The target was the molybdopterin synthase sulfur carrier subunit from the Terrabacteria group.

Target sequence: MASRILKAVITHEMRPHRPMKIAIKLFAGLRDRAGTGDLSVELPEGATVRDAIEAAQHNAPKKWAAPTSLMAAVNNEYVEFTDTVADGDELALIPPVSGG

Starting antibody Fv, numbered sequentially along each chain: VH: DVQLQESGPSLVKPSQTLSLTCSVTGDSFSRYRLSWIRKFPGNRLEYMGYVNGRGYTYYNPSLKSRISITRDTSKNQYYLDLNSVTTEDTATYYCANLLLGYWGQGTLVTVSA VL: DIVLTQSPATLSVTPGNSVSLSCRASQSVSNYLHWYQQKSHESPRLLIKYANTLMSGIPSRFSGSGSGTDFTLSINSVETEDFGMYFCQQSYADPYTFGGGTKLEIK

Co-folded model of the target and the binder:
Amino acid sequence: MASRILKAVITHEMRPHRPMKIAIKLFAGLRDRAGTGDLSVELPEGATVRDAIEAAQHNAPKKWAAPTSLMAAVNNEYVEFTDTVADGDELALIPPVSGG
Amino acid sequence: DVQLQESGPSLVKPSQTLSLTCSVTGDSFSRYRLSWIRKFPGNRLEYMGYVNGRGYTYYNPSLKSRISITRDTSKNQYYLDLNSVTTEDTATYYCANLLLGYWGQGTLVTVSA
Amino acid sequence: DIVLTQSPATLSVTPGNSVSLSCRASQSVSNYLHWYQQKSHESPRLLIKYANTLMSGIPSRFSGSGSGTDFTLSINSVETEDFGMYFCQQSYADPYTFGGGTKLEIK
Repeated sequence: MASRILKAVITHEMRPHRPMKIAIKLFAGLRDRAGTGDLSVELPEGATVRDAIEAAQHNAPKKWAAPTSLMAAVNNEYVEFTDTVADGDELALIPPVSGG
Repeated sequence: DVQLQESGPSLVKPSQTLSLTCSVTGDSFSRYRLSWIRKFPGNRLEYMGYVNGRGYTYYNPSLKSRISITRDTSKNQYYLDLNSVTTEDTATYYCANLLLGYWGQGTLVTVSA
Repeated sequence: DIVLTQSPATLSVTPGNSVSLSCRASQSVSNYLHWYQQKSHESPRLLIKYANTLMSGIPSRFSGSGSGTDFTLSINSVETEDFGMYFCQQSYADPYTFGGGTKLEIK
């Protein structure tokens, strides 16, 4: 699933269907590690939050790994990684506040 | 603060439908995933399924077409229906949001003739 | 389904000693592994999320480690209130699954 979706996003091999566009916002140390605080990814219909995170990791200027306590919010609502995303969604990736 | 509470019958006969309600108080929950989990005798936990903030549902394949999860966002209530129950469905049923760690108190449902 | 195997099934310990509880996944779940405590007649209580993030209000004697397939919950200097069941749970893929549990009991 995720690998096939990432290939489709990267190569634009998706069939004539219009792909979903998801805005990714990276906060705090994630911004620095990824090399940007803002990305846009294209994903097929039915893609999940985890698929969007993986696409963001692939598309970022710097290679970055998700921190141990990454939280995700879609349109300011906390979501679980198996939740689907929709065209035009804004996905915020929020690292933990603790210095622990 | 958010609180979850399950309600419904404690005894259901085989072949009937088990119907439970999860009532949520303390804040609107319409944008969050509401999951149902059950705990069998012997401490085995099973994730049954969810309805998410967009109204999409997911059902564990182990329950196939027997399960239905619905919601009434105006009442801040969520519903579990499990059809054609057998004694193997005897368990304590919980509603929860696992991401935030909110769980109801659980309700024991016994399936017995 | 991703199978989570917890060991040992039962762990007997004298209060004041430290213990480690194991959870092994049948495939990588990255860091999407969470730990719960459940005492008799209570709902599960989330202790650790994402392998190692301690939830607010949980004593610092609890800690989690691991990634991928091998995870550990550690309790430094066990207290009498810690006895009960411990479950791991993965949120990497639907359906979410739980481990079979480790019973922590007084020696």

Every structure and binding outcome here came from computation, and none from measurement.

Trial 1 made the change VH Arg33Tyr, and the predicted result was a large loss of binding. The arginine had formed salt bridges with target Glu80 and Asp83 and a hydrogen bond to Thr82. The variant could not be placed reliably on the target, probably because a neutral ring could not replace a cation between these carboxylates.

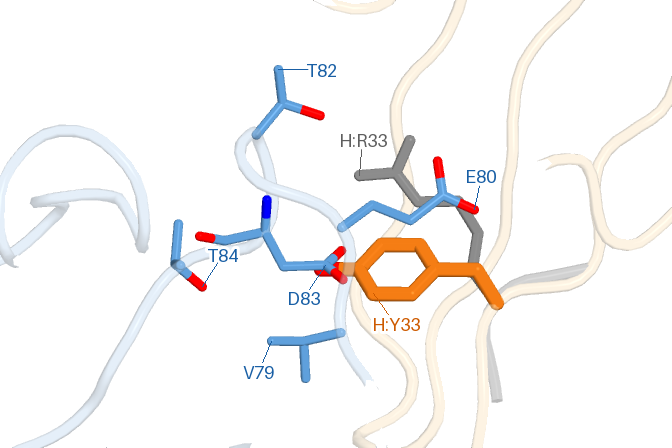
VH Arg33Tyr near target Glu80, Thr82 and Asp83, with the old side chain gray, the new one orange and target residues blue. In every panel, a dashed line is a polar contact in that particular model; the discussion ignores those that don't recur across predictions.

In trial 2, the VH Arg31Ile/VH Arg33Val/VL Tyr92Arg mutant looked, in prediction, like a long step backward, with no dependable binding mode. VH Arg31 had rested against target Glu77, and VL Tyr92 had packed against and hydrogen-bonded to target Arg50. The changes stripped positive charge from beside acidic residues and added it beside a basic one, although their separate costs were unknown.

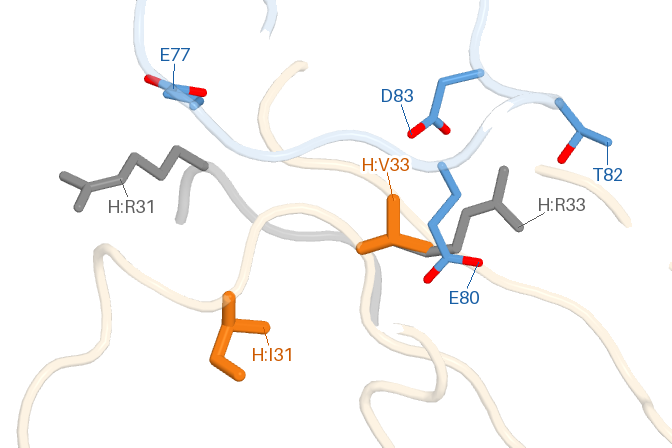
VH Arg31Ile and VH Arg33Val near target Glu77, Glu80 and Asp83.

For the VH Arg33Tyr/VL Tyr92Gln variant of trial 3, the modelled interface bound far worse. No credible complex emerged. Since VH Arg33Tyr had been enough to cause this alone, the trial said little about glutamine beside target Arg50.

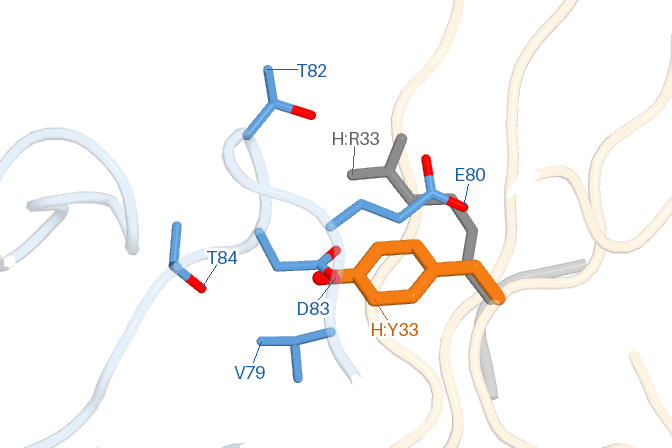
VH Arg33Tyr near target Glu80, Thr82 and Asp83.

After VH Tyr32Phe in trial 4, predicted affinity improved. The tyrosine had only grazed target Tyr78, whereas phenylalanine packed against it, and neighboring VH Arg31 gained a backbone hydrogen bond with the same residue. VH Tyr50 and VH Arg54 also reached target Asp83 and Val74, respectively, while VL Asn31 lost its packing on target Thr68. Removing the hydroxyl may have let the loop settle closer. This became the best design so far.

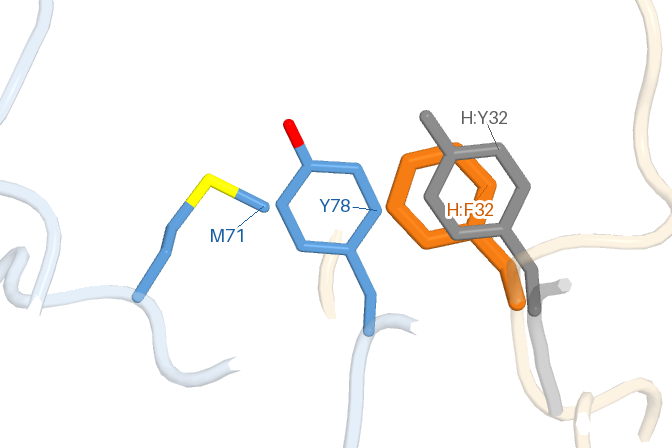
VH Tyr32Phe near target Met71 and Tyr78.

Trial 5 introduced VL Asn52Phe/Ser91Pro/Tyr96Lys, with a large predicted loss of binding. The asparagine and serine had been marginal contacts, but VL Tyr96 had hydrogen-bonded to target Glu80 and Thr82. No convincing pose remained. Lysine may have failed to reproduce that geometry despite its complementary charge, or the proline or phenylalanine may have distorted a loop.

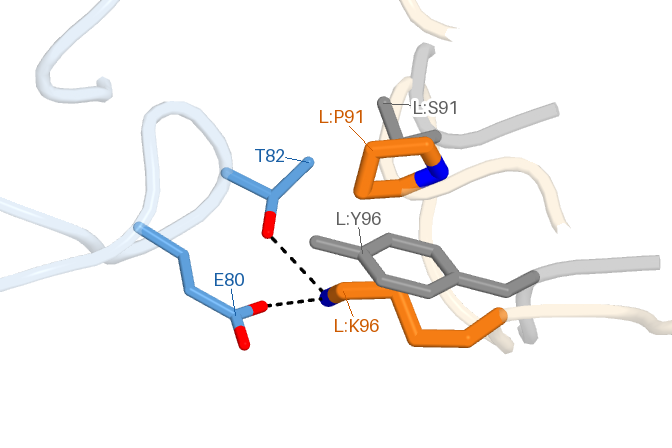
VL Tyr96Lys and VL Ser91Pro near target Glu80 and Thr82.

The VL Tyr32Leu mutant of trial 6 appeared to be a step backward in computed binding. Tyrosine had packed against both target Arg50 and Phe81, and the shorter leucine reached only Phe81. VH Leu99 gained a backbone hydrogen bond to target Glu80, and VH Arg54 left target Val74. In this setting, the lost contact between ring and arginine apparently went uncompensated.

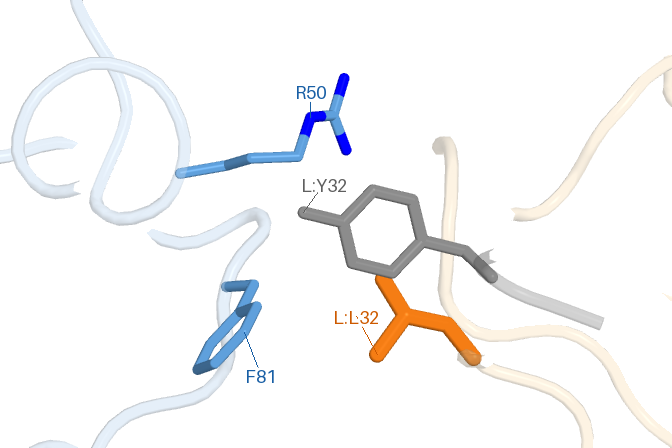
VL Tyr32Leu near target Arg50 and Phe81.

For VH Arg31Gly/Phe32Asn/Tyr56Asn in trial 7, the interface was predicted to bind better. Glycine gave up the arginine's packing on target Glu77 and its hydrogen bonds to the backbones of Asn76 and Tyr78. VH Asn32 only brushed target Tyr78, and VH Asn56 came lightly against target Thr84, where tyrosine had made no lasting contact. The recent gains at target Asp83 and Val74 also vanished. The contacts did not explain the improvement, but all three changes were carried forward.

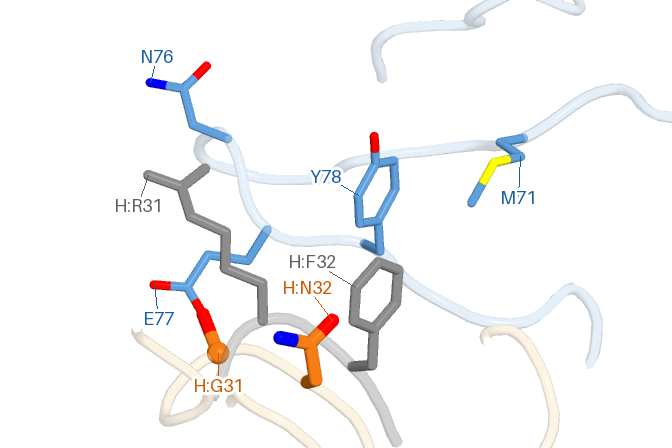
VH Arg31Gly and VH Phe32Asn near target Asn76, Glu77 and Tyr78.

After VL Ala93Leu in trial 8, predicted affinity was essentially unchanged. Alanine had skimmed target Thr82, and leucine added only a glancing contact with Arg50. The extra bulk seemed to find nothing to fill, and alanine stayed.

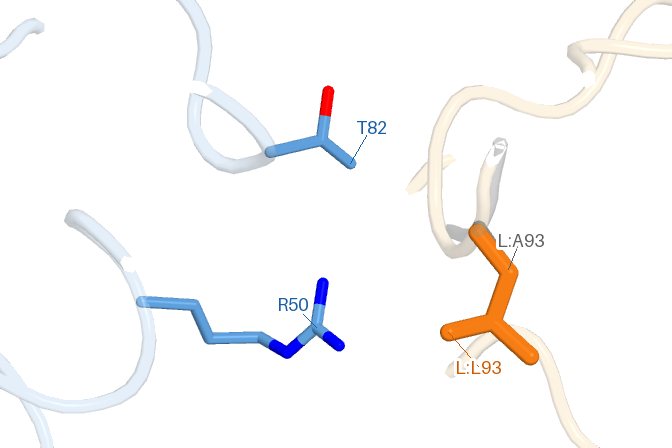
VL Ala93Leu near target Arg50 and Thr82.

When the binder took on VH Arg54Asn/Leu98Arg/Leu99Ile in trial 9, the computed result was a severe loss of binding, without a trustworthy pose. VH Arg54 had formed a salt bridge with target Asp89, which neutral asparagine could not preserve. VH Leu99 had packed on target Met71 and Glu80, and VH Leu98 had lain at the fringe of Glu80. Any of the changes could have contributed.

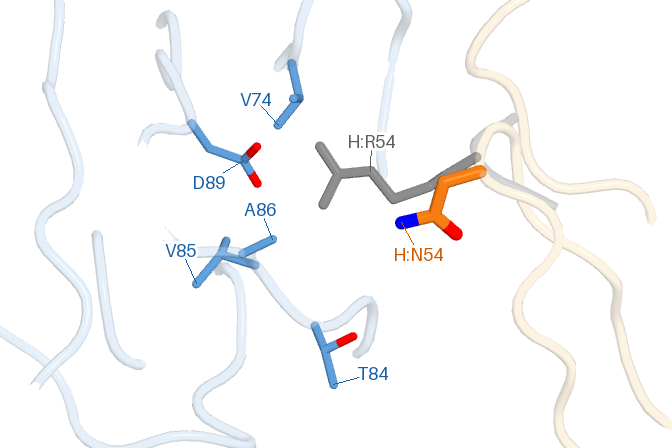
VH Arg54Asn near target Val74, Ala86 and Asp89.

In trial 10, the VL Tyr50Phe mutant looked like an improvement in predicted binding. The ring kept its packing on target Ser69 but withdrew from Thr68, whose backbone regained a hydrogen bond from VL Asn31. The hydroxyl at the ring's tip had made no steady hydrogen bond to the target, so its removal may have eased the fit at little cost. Phenylalanine was retained.

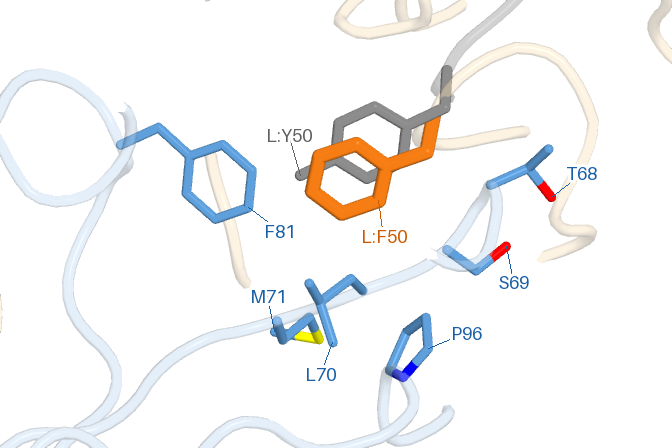
VL Tyr50Phe near target Thr68, Ser69, Leu70 and Met71.

For the VL Ser56His variant of trial 11, the modelled interface bound about as before. Serine had made no persistent contact, while histidine packed on target Gly99 and hydrogen-bonded to its backbone. Contacts with this probably mobile tail seemed to be worth little, and the change was not kept.

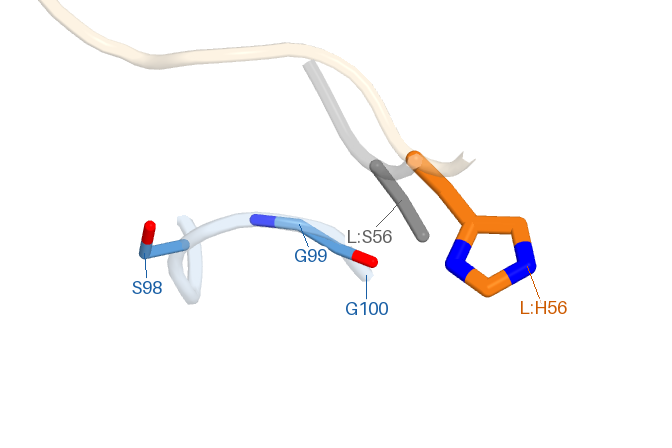
VL Ser56His near target Ser98, Gly99 and Gly100.

After VH Tyr50His/VH Leu100Asp/VL Tyr92Phe in trial 12, predicted affinity fell sharply and the binding mode became uncertain. VH Tyr50 had lightly touched target Thr82 and Asp83, VH Leu100 had packed on target Tyr78, and VL Tyr92 had held target Arg50 through packing and a backbone hydrogen bond. Phenylalanine could in principle keep both interactions. Aspartate replacing a hydrophobic contact on an acidic face was thus a plausible, though unproven, cause.

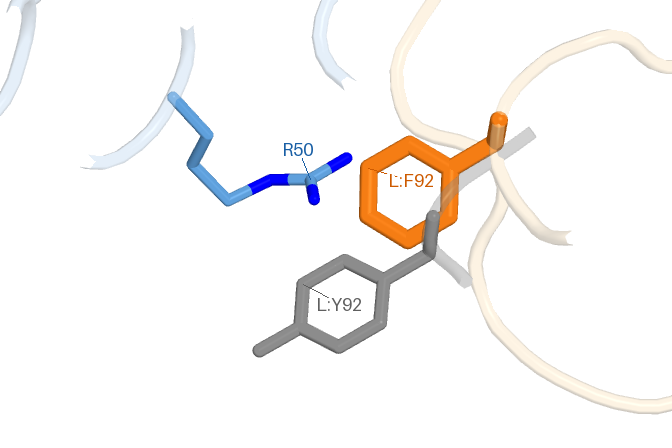
VL Tyr92Phe beside target Arg50.

Trial 13 brought in VH Gly31Asn/VL Phe50Ser, with no appreciable change in predicted binding. Asparagine packed against and hydrogen-bonded to target Glu77, which glycine had scarcely reached. Serine exchanged the ring's packing on target Ser69 for packing and a hydrogen bond at the backbone of Thr68. The changes may have been neutral or may have offset each other, and neither was adopted.

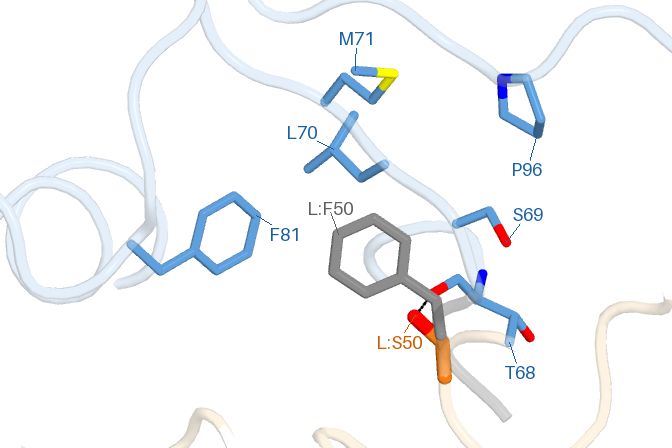
VL Phe50Ser near target Thr68, Ser69 and Leu70.

The VH Leu99Thr/VL Tyr32Leu mutant of trial 14 was a step forward in computed binding. Threonine gave up leucine's packing on target Met71 and Glu80, kept the Tyr78 contact and the backbone hydrogen bond to Glu80, and added a side-chain hydrogen bond to that glutamate. VL Leu32 again held target Phe81 but not Arg50. VH Asn32 now hydrogen-bonded to the target Tyr78 backbone, and VL Asn31 and VL Phe50 gained packing on target Pro67 and Leu70, respectively. VH Arg33 lost its salt bridge to target Glu80, and VL Thr53 its packing on target Ser69.

Because VL Tyr32Leu alone had been unfavorable earlier, the threonine hydroxyl was an attractive explanation. Threonine was never tried alone, however, and the background had changed. Both changes entered the best design so far.

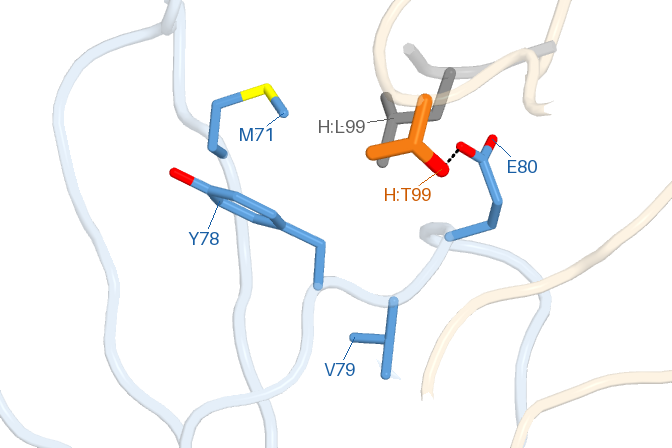
VH Leu99Thr near target Met71, Tyr78 and Glu80.

For VH Gly31Ala in trial 15, the interface was expected to bind much the same. Both residues were marginal contacts. VH Ser30 and VH Asn32 formed backbone hydrogen bonds with target Tyr78, while the earlier VH Asn32 bond and that from VH Asn52 to target Asp83 disappeared. The exchange appeared even, and glycine remained.

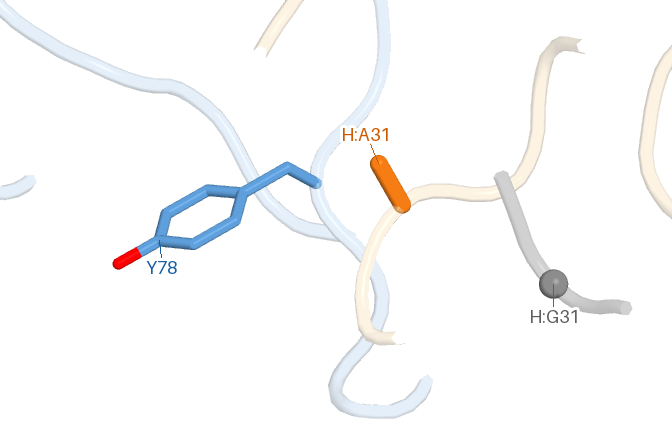
VH Gly31Ala beside target Tyr78.

After VH Leu100His in trial 16, computed affinity stayed about level. Histidine packed on target Tyr78 as leucine had, suggesting that either an aliphatic group or a ring could cover this surface. Leucine was kept.

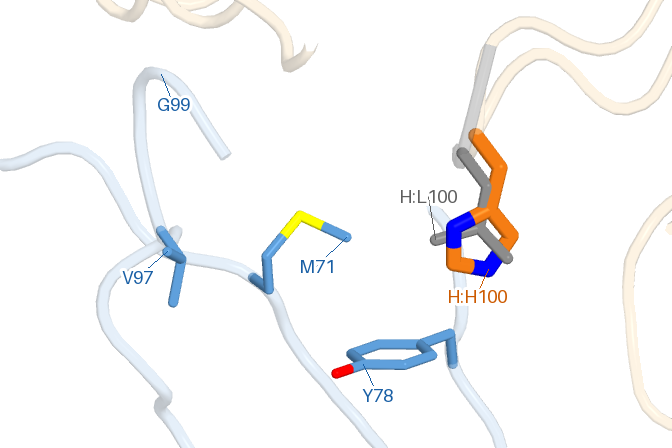
VH Leu100His near target Met71, Tyr78 and Val97.

With VH Leu98Ser in trial 17, the predicted result was a large loss of binding, and no reliable complex formed. Leucine had made only slight contact with target Glu80, so direct contacts did not account for this. Its hydrophobic bulk may have supported the short third VH loop, which would also fit the poor result of the variant carrying arginine here.

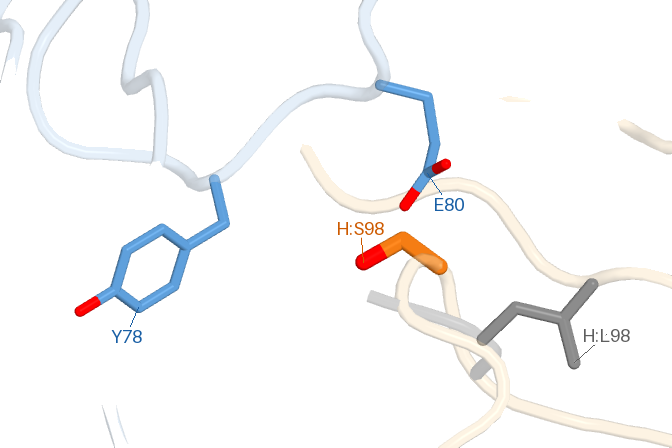
VH Leu98Ser near target Tyr78 and Glu80.

In trial 18, the VH Asn32Val mutant looked roughly neutral for predicted binding. Valine lost the hydrogen bond to the target Tyr78 backbone and only skirted Glu77 and Tyr78. That bond was apparently dispensable, and the change was not taken up.

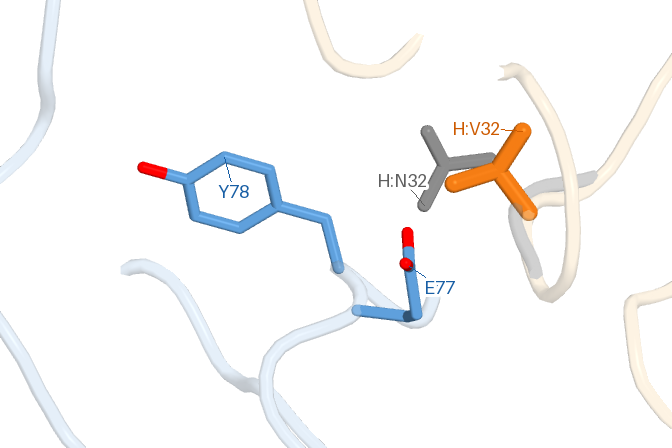
VH Asn32Val near target Glu77 and Tyr78.

The best design overall came from trial 14. It carried VH Arg31Gly/Tyr32Asn/Tyr56Asn/Leu99Thr and VL Tyr32Leu/Tyr50Phe, had a confidently modelled interface, and was predicted to bind far better than the start.

Final sequence: VH: DVQLQESGPSLVKPSQTLSLTCSVTGDSFSGNRLSWIRKFPGNRLEYMGYVNGRGNTYYNPSLKSRISITRDTSKNQYYLDLNSVTTEDTATYYCANLTLGYWGQGTLVTVSA VL: DIVLTQSPATLSVTPGNSVSLSCRASQSVSNLLHWYQQKSHESPRLLIKFANTLMSGIPSRFSGSGSGTDFTLSINSVETEDFGMYFCQQSYADPYTFGGGTKLEIK

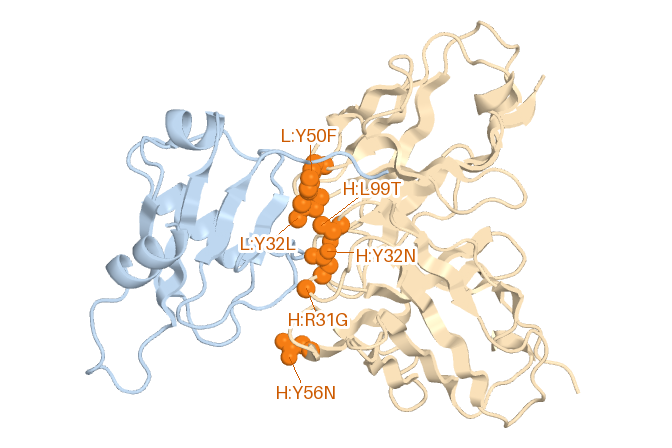
The final complex, with the target pale blue, the binder pale orange and side chains that differ from the start as orange spheres.

The predictions favored a binder that met the target's acidic stretch with well-placed cations and hydrogen-bond donors. VH Arg33 paired with target Asp83 and engaged Glu80 and Thr82, and VH Arg54 paired with target Asp89. VH Thr99 and VL Tyr96 offered hydroxyls to target Glu80, while VH Asn52 bonded to target Asp83 and VL Asp94 to target Thr82.

Around this polar center, the models favored packing groups: leucine or histidine at VH 100 on target Tyr78, VL Leu32 on target Phe81, and VL Tyr92 against target Arg50. At VL 50, phenylalanine was preferred to tyrosine and finally lay across target Ser69, Leu70, Met71 and Pro96. VH 31 and 32 accepted several small side chains, and added bulk at VL 56 or 93 brought no predicted gain.

The clearest things to avoid were losing the arginine at VH 33 and the leucine at VH 98, even though the latter hardly met the target. Removing VH Arg54 or VL Tyr96, placing an acid at VH 100, and setting a cation against target Arg50 were also suspect, but were tested only alongside other changes.